Engineer: The binder covers a patch of photoactive yellow protein from Myxococcales where loops meet parts of a helix and strands. It is an antibody Fv, numbered sequentially along each chain.

Target: MRHGILEAESLTEDRLGQLSPEEFDALPFGAIKLDAEGRVLIYNAAESAFSRRKPVSVLGRRFFEEVAPCTNVASFRGRFDTLVERGHGTESFDFQFRFRWGTRNVRIRLMVLGDGSRWVFVTAVLTALIPLGEG

Starting design: VH: EVQLVQSGAEVKKPGESLKISCKGSGYTFTNFLIGWVRQMPGKGLEWMGDIDPKNSDKYYSEKFKVQVTISADKSISTAYLQWSSLKASDTAMYYCARVNVALKLAMDYWGQGTLVTVSS VL: DIVMTQTPLSLSVTPGQPASISCRSSQSLLSENGKTNLHWYLQKPGQSPQLLIYEVSNRFEGVPDRFSGSGSGTDFTLKISRVEAEDVGVYYCMQASYEPPTFGQGTKVEIK

The predicted pose of the binder on its target:
Amino acid sequence: MRHGILEAESLTEDRLGQLSPEEFDALPFGAIKLDAEGRVLIYNAAESAFSRRKPVSVLGRRFFEEVAPCTNVASFRGRFDTLVERGHGTESFDFQFRFRWGTRNVRIRLMVLGDGSRWVFVTAVLTALIPLGEG
Amino acid sequence: EVQLVQSGAEVKKPGESLKISCKGSGYTFTNFLIGWVRQMPGKGLEWMGDIDPKNSDKYYSEKFKVQVTISADKSISTAYLQWSSLKASDTAMYYCARVNVALKLAMDYWGQGTLVTVSS
Amino acid sequence: DIVMTQTPLSLSVTPGQPASISCRSSQSLLSENGKTNLHWYLQKPGQSPQLLIYEVSNRFEGVPDRFSGSGSGTDFTLKISRVEAEDVGVYYCMQASYEPPTFGQGTKVEIK
């Protein structure tokens, strides 16, 4: 990473706009860009590894309705929609994803930028914090 | 002893419906997913989809998503695979298998298979 | 979908000799925390598949220690140190690191 971005909280609007596709995939956290209709435009390598979904399987699909329906709730989508209504801003919060292989605690950062771009950043909390459904 | 016992072989005509079953015993049924695998005559294995019997969450391969329905009845420890309208190309052996999340989604125990033959 | 390619597709082995089966994925199977959900199954003639190796190198309960797995990234290997008559059948690798799970096309092992 040429710019040394280690945390989603340190990623500025200017830096985000300067990242190449390779740099974006080198980020140590998940990064998802959405269009105005909530369709996935960008889905970086860290998010792909975390969600076990390849970009080809999610690009162009609706994030809240198709890709990650567990996020289609007031505590996630509701916050996202509030930022979109305001036209810009950021918000960070804890969330739990439910996968076929178990639940995962994450730190979410939502960003709605002045240019209308919409971002979801996903930082996984240590995988050993919540036991996966072990038999 | 963990066992998955499938319903018996079926001979059907195109256009007919079919529901085959997979009954689990010797373990806590709701602690594991049940997956379905197709093997066409003389061919390899194809993953079709799976179900979490605890809450009925399902995941399908895109190839099979509109062709079959996966379901489960946890009160009788049974998973199902069903077709609303069979085609000759559905002729195959169908296996159910227990998907073990602790073994990283490996299929650790398999049913004996159900042979489905669809011919006019 | 991730394509799993096995080589060879067929293998004839003298009893007591080693055998090696390769499995290659079209994309890296490394996932979060360096884990790799690559599994091996054996389908003996007329039988259901059975789990041999899970997560690259772990033998499932009851599997003889003549079976071993190794590999990383895109390249994985199943080895049988001394092939026995009961080892005849079709061997499949399967990845579950990325959705959907996918199988290799199979490697038939027979005794010559």

Analyst: That surface is rich in arginine. Every structure and outcome here comes from computational prediction, with nothing measured experimentally.

Engineer: How does heavy-chain Y59Q with light-chain E32Y fare?

Analyst: It comes out behind the start in the prediction. Heavy-chain Y59 originally rests against target R100, and light-chain E32 forms a salt bridge with target R104. The candidate cannot be placed reliably, so its contacts are unknown.

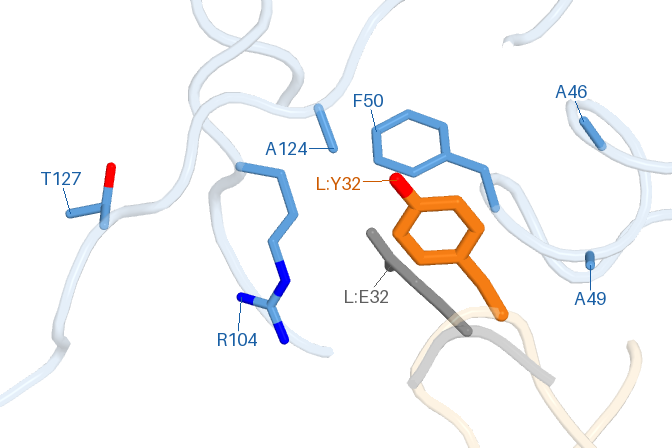
Light-chain E32Y near target A49 and R104, with the old side chain gray, the new orange and target residues blue. Here and below, any dashes link polar atoms that lie close in one sampled model; the text follows the consensus of the predictions, so the two can differ.

Engineer: What about light-chain N33R and Y98T?

Analyst: The modelled interface deteriorates, leaving no dependable pose. Light-chain N33 has no steady partner, but Y98, in CDR-L3, lies against target R52 and K54. Losing that ring may matter, as may adding positive charge near a basic surface.

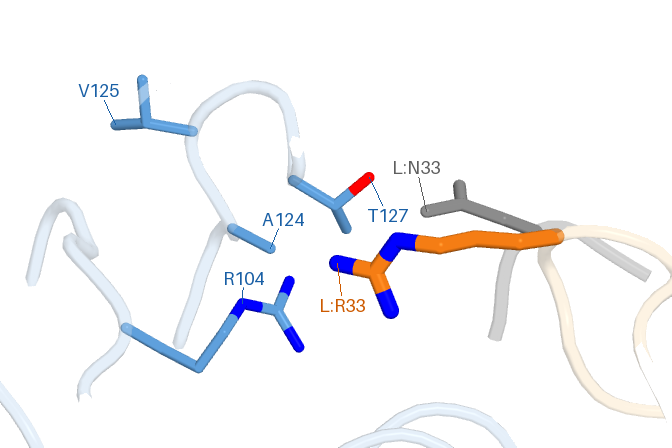
Light-chain N33R, overlaid on the starting pose near target R104 and V125.

Engineer: And light-chain S31W with E99F?

Analyst: We expect a weaker binder, with uncertain placement. Light-chain S31 has no regular contact, whereas E99 touches target W101, pairs with R100 and bonds backbone to backbone with R52. Phenylalanine cannot supply that charge pair, one possible cause.

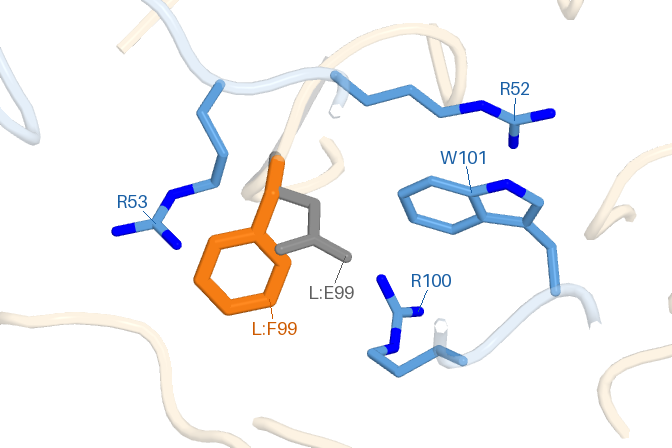
Light-chain E99F, overlaid on the starting pose near target R52, R100 and W101.

Engineer: What does light-chain E32Y do alone?

Analyst: It is predicted to be harmful, and no clear pose emerges. The salt bridge to target R104 becomes impossible, though the trouble may instead be fitting a bulky ring here in CDR-L1.

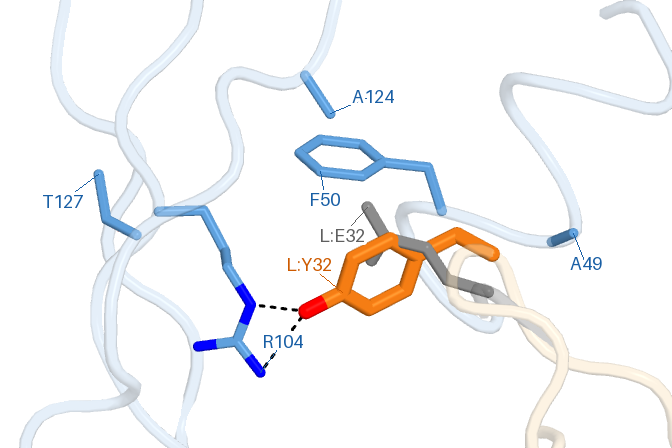
Light-chain E32Y beside target A49, F50 and R104.

Engineer: Suppose light-chain E32P comes with S97R.

Analyst: The prediction is about level, so the start remains the current lead. Proline gives up the salt bridge and only grazes target A49. The arginine, replacing a serine that brushes target R52, hydrogen-bonds to the A49 backbone but brings like charge near R52. These effects may cancel.

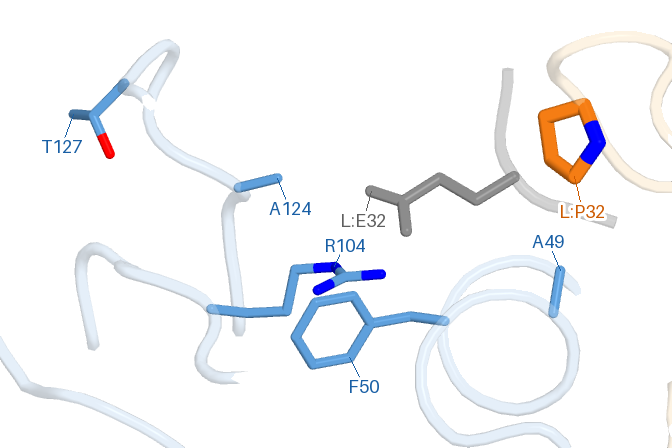
Light-chain E32P near target A49 and R104.

Engineer: How about light-chain Y98M?

Analyst: This candidate falls behind in the prediction and has no trustworthy pose. Flexible methionine probably replaces a flat ring poorly against the long side chains of target R52 and K54.

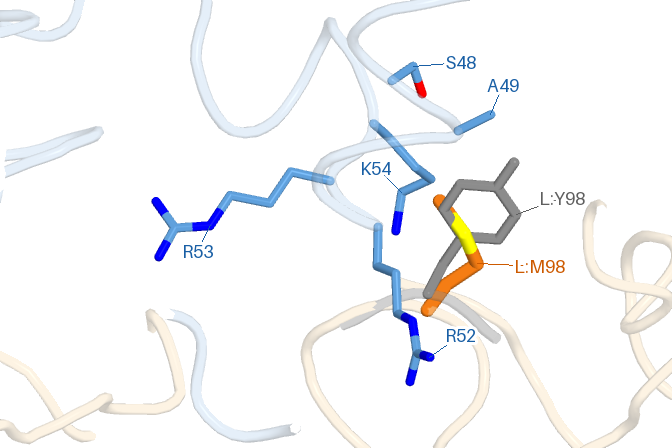
Light-chain Y98M beside target R52, R53 and K54.

Engineer: What happens with heavy-chain V101R?

Analyst: The modelled interface improves greatly, making this the current lead. Valine, in CDR-H3, contacts only target W101. Arginine keeps that contact, reaches target G102 and hydrogen-bonds to the backbone of F99 and R100, which may explain why a positive residue suits this basic patch. The pose also shifts, bringing heavy-chain W47 and L105 against target R100, and heavy-chain Y59 against target F99.

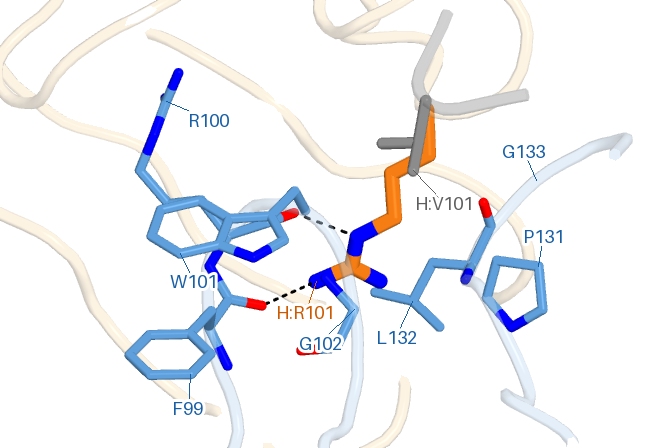
Heavy-chain V101R with target F99, R100, W101 and G102.

Engineer: And adding light-chain S28I and E32G?

Analyst: They are predicted to be harmless, without benefit, and are not kept. Light-chain position 28 has no steady contact either way. E32 now leans on target A49, a contact that glycine loses and that seems dispensable.

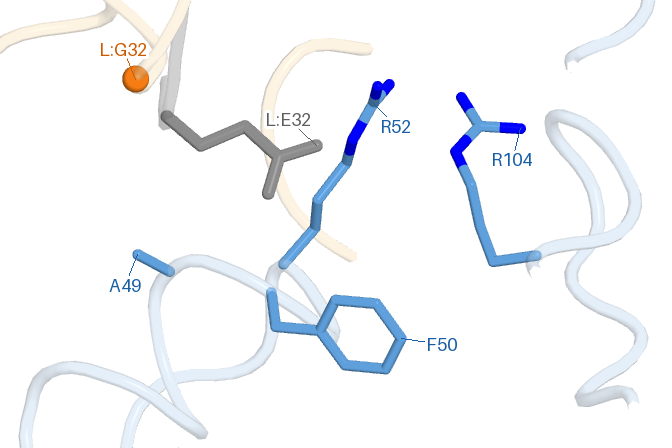
Light-chain E32G near target A49 and R52.

Engineer: What of heavy-chain D50W?

Analyst: A far weaker binder is expected, with no settled pose. This CDR-H2 aspartate sits against target R100 in a salt bridge. Tryptophan removes the charge and probably crowds the arginine.

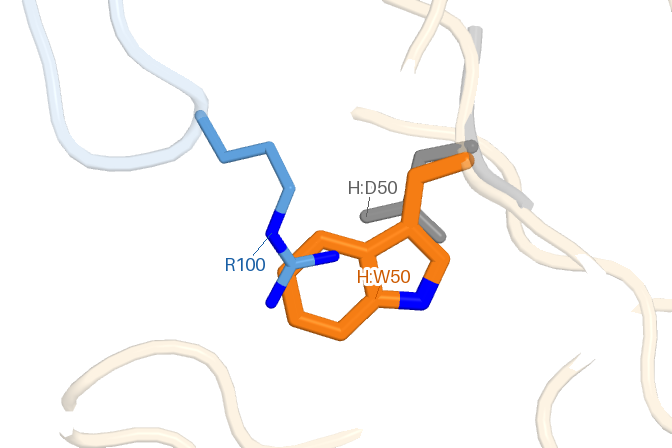
Heavy-chain D50W, overlaid on the current lead's pose beside target R100.

Engineer: How do light-chain Q27W and E99A compare?

Analyst: They come out far behind in the prediction, without a reliable placement. In the current lead, light-chain Q27 touches target K54, while light-chain E99 contacts target R52, R53, R100 and W101. Losing the R100 salt bridge is again plausible as a cause, but neither mutation is isolated.

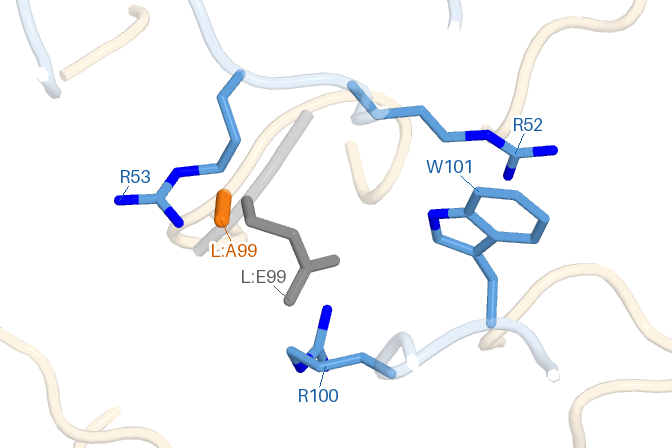
Light-chain E99A with target R52, R53, R100 and W101.

Engineer: What about heavy-chain D52L with light-chain Y98W?

Analyst: The pair is predicted to be helpful, and both join the current lead. The larger ring retains target R52 and K54 and adds R53. Heavy-chain position 52 has no steady contact before or after, though heavy-chain D57 gains packing against target R98. Either mutation could contribute.

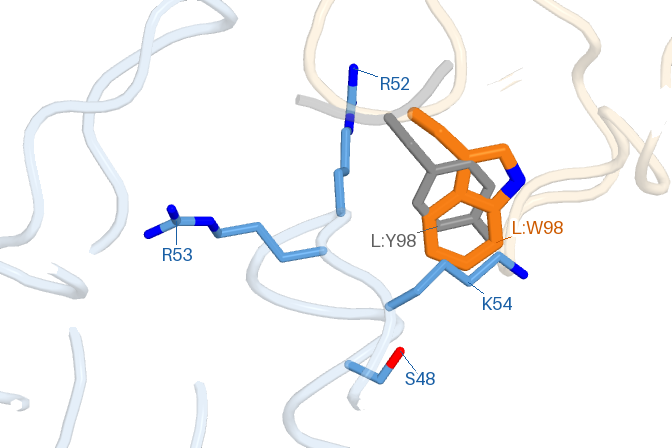
Light-chain Y98W beside target R52, R53 and K54.

Engineer: And heavy-chain L52D with L105G?

Analyst: The modelled interface deteriorates sharply. Heavy-chain L105 lies against target R100 and W101, which glycine scarcely reaches. The restored aspartate pairs with target R98, but in a shifted pose where heavy-chain D57 and Y59 lose their bonds to R98 and heavy-chain K54 brings like charge close. Both the lost packing and the rearrangement may hurt.

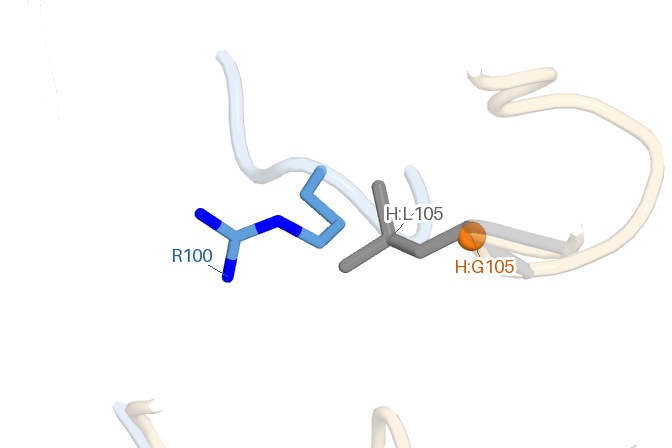
Heavy-chain L105G near target R100, with the old binder overlaid on the new pose.

Engineer: What follows from heavy-chain K54I and D57G?

Analyst: This candidate is expected to bind more weakly. Heavy-chain K54 merely skims target L132, whereas heavy-chain D57 forms a salt bridge with target R98. Neither replacement holds a contact, and the aspartate seems the greater loss.

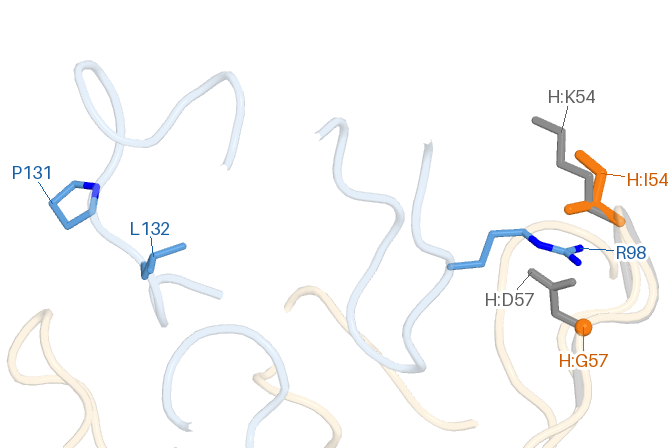
Heavy-chain D57G and K54I near target R98, P131 and L132.

Engineer: How about heavy-chain Y59W with light-chain S31L?

Analyst: It comes out ahead in the prediction and becomes the current lead. Tryptophan stays against target F99 and R100, although tyrosine's hydrogen bonds to the R98 and F99 backbone disappear. Leucine adds a contact with target R52 that serine lacks. Extra nonpolar surface from either may outweigh the lost bonds.

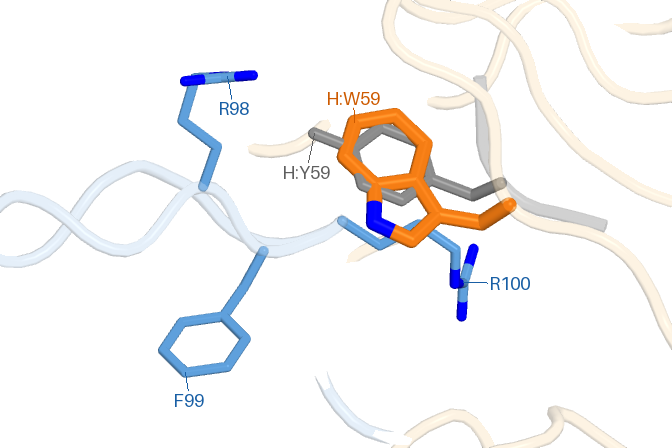
Heavy-chain Y59W with target R98, F99 and R100.

Engineer: And heavy-chain K54H with light-chain E99D?

Analyst: The prediction hardly moves, so the current lead stays. Heavy-chain position 54 has no steady partner either way. The shorter aspartate loses packing against target R100 and W101 but preserves the R100 salt bridge and R52 backbone bond, suggesting that charge matters more than length. Heavy-chain E62 and K65 also gain contacts with target R61 and E66, respectively.

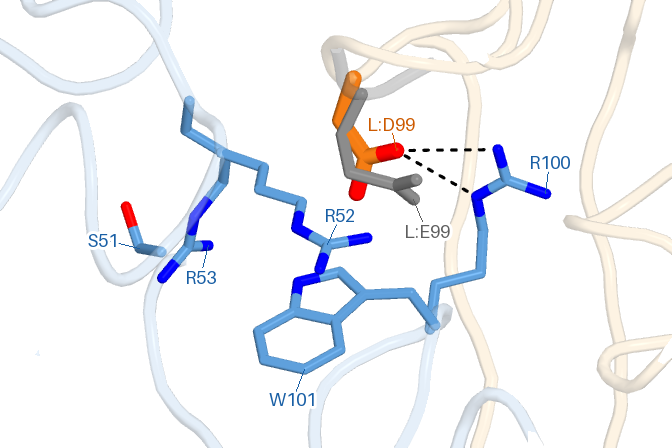
Light-chain E99D beside target R52, R100 and W101.

Engineer: Which design is best overall?

Analyst: The one carrying heavy-chain D52L, Y59W and V101R with light-chain S31L and Y98W, which is predicted to be a far stronger binder than the start.

Final design: VH: EVQLVQSGAEVKKPGESLKISCKGSGYTFTNFLIGWVRQMPGKGLEWMGDILPKNSDKWYSEKFKVQVTISADKSISTAYLQWSSLKASDTAMYYCARVNRALKLAMDYWGQGTLVTVSS VL: DIVMTQTPLSLSVTPGQPASISCRSSQSLLLENGKTNLHWYLQKPGQSPQLLIYEVSNRFEGVPDRFSGSGSGTDFTLKISRVEAEDVGVYYCMQASWEPPTFGQGTKVEIK

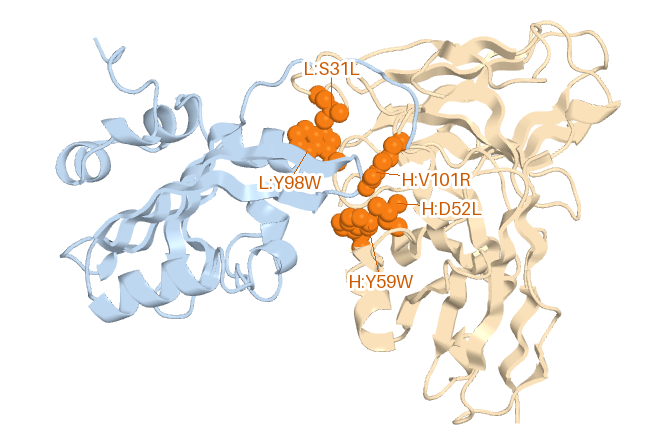
The whole final complex, target pale blue and binder pale orange, with side chains that differ from the start as orange spheres.

Engineer: So what does this target want from a binder?

Analyst: The predictions favor acidic side chains facing its arginines: heavy-chain D50 and light-chain E99 or D99 at target R100, and probably heavy-chain D57 at target R98. They favor arginine at heavy-chain 101, bonding to the target backbone, and an aromatic ring at light-chain 98 against target R52 to K54. Nonpolar packing from heavy-chain W59 and L105 and light-chain L31 also appears useful, though that evidence comes from paired mutations. They disfavor tryptophan at heavy-chain 50, tyrosine at light-chain 32 and methionine at light-chain 98, and suggest avoiding any loss of the charges around target R100 or of the leucine at heavy-chain 105.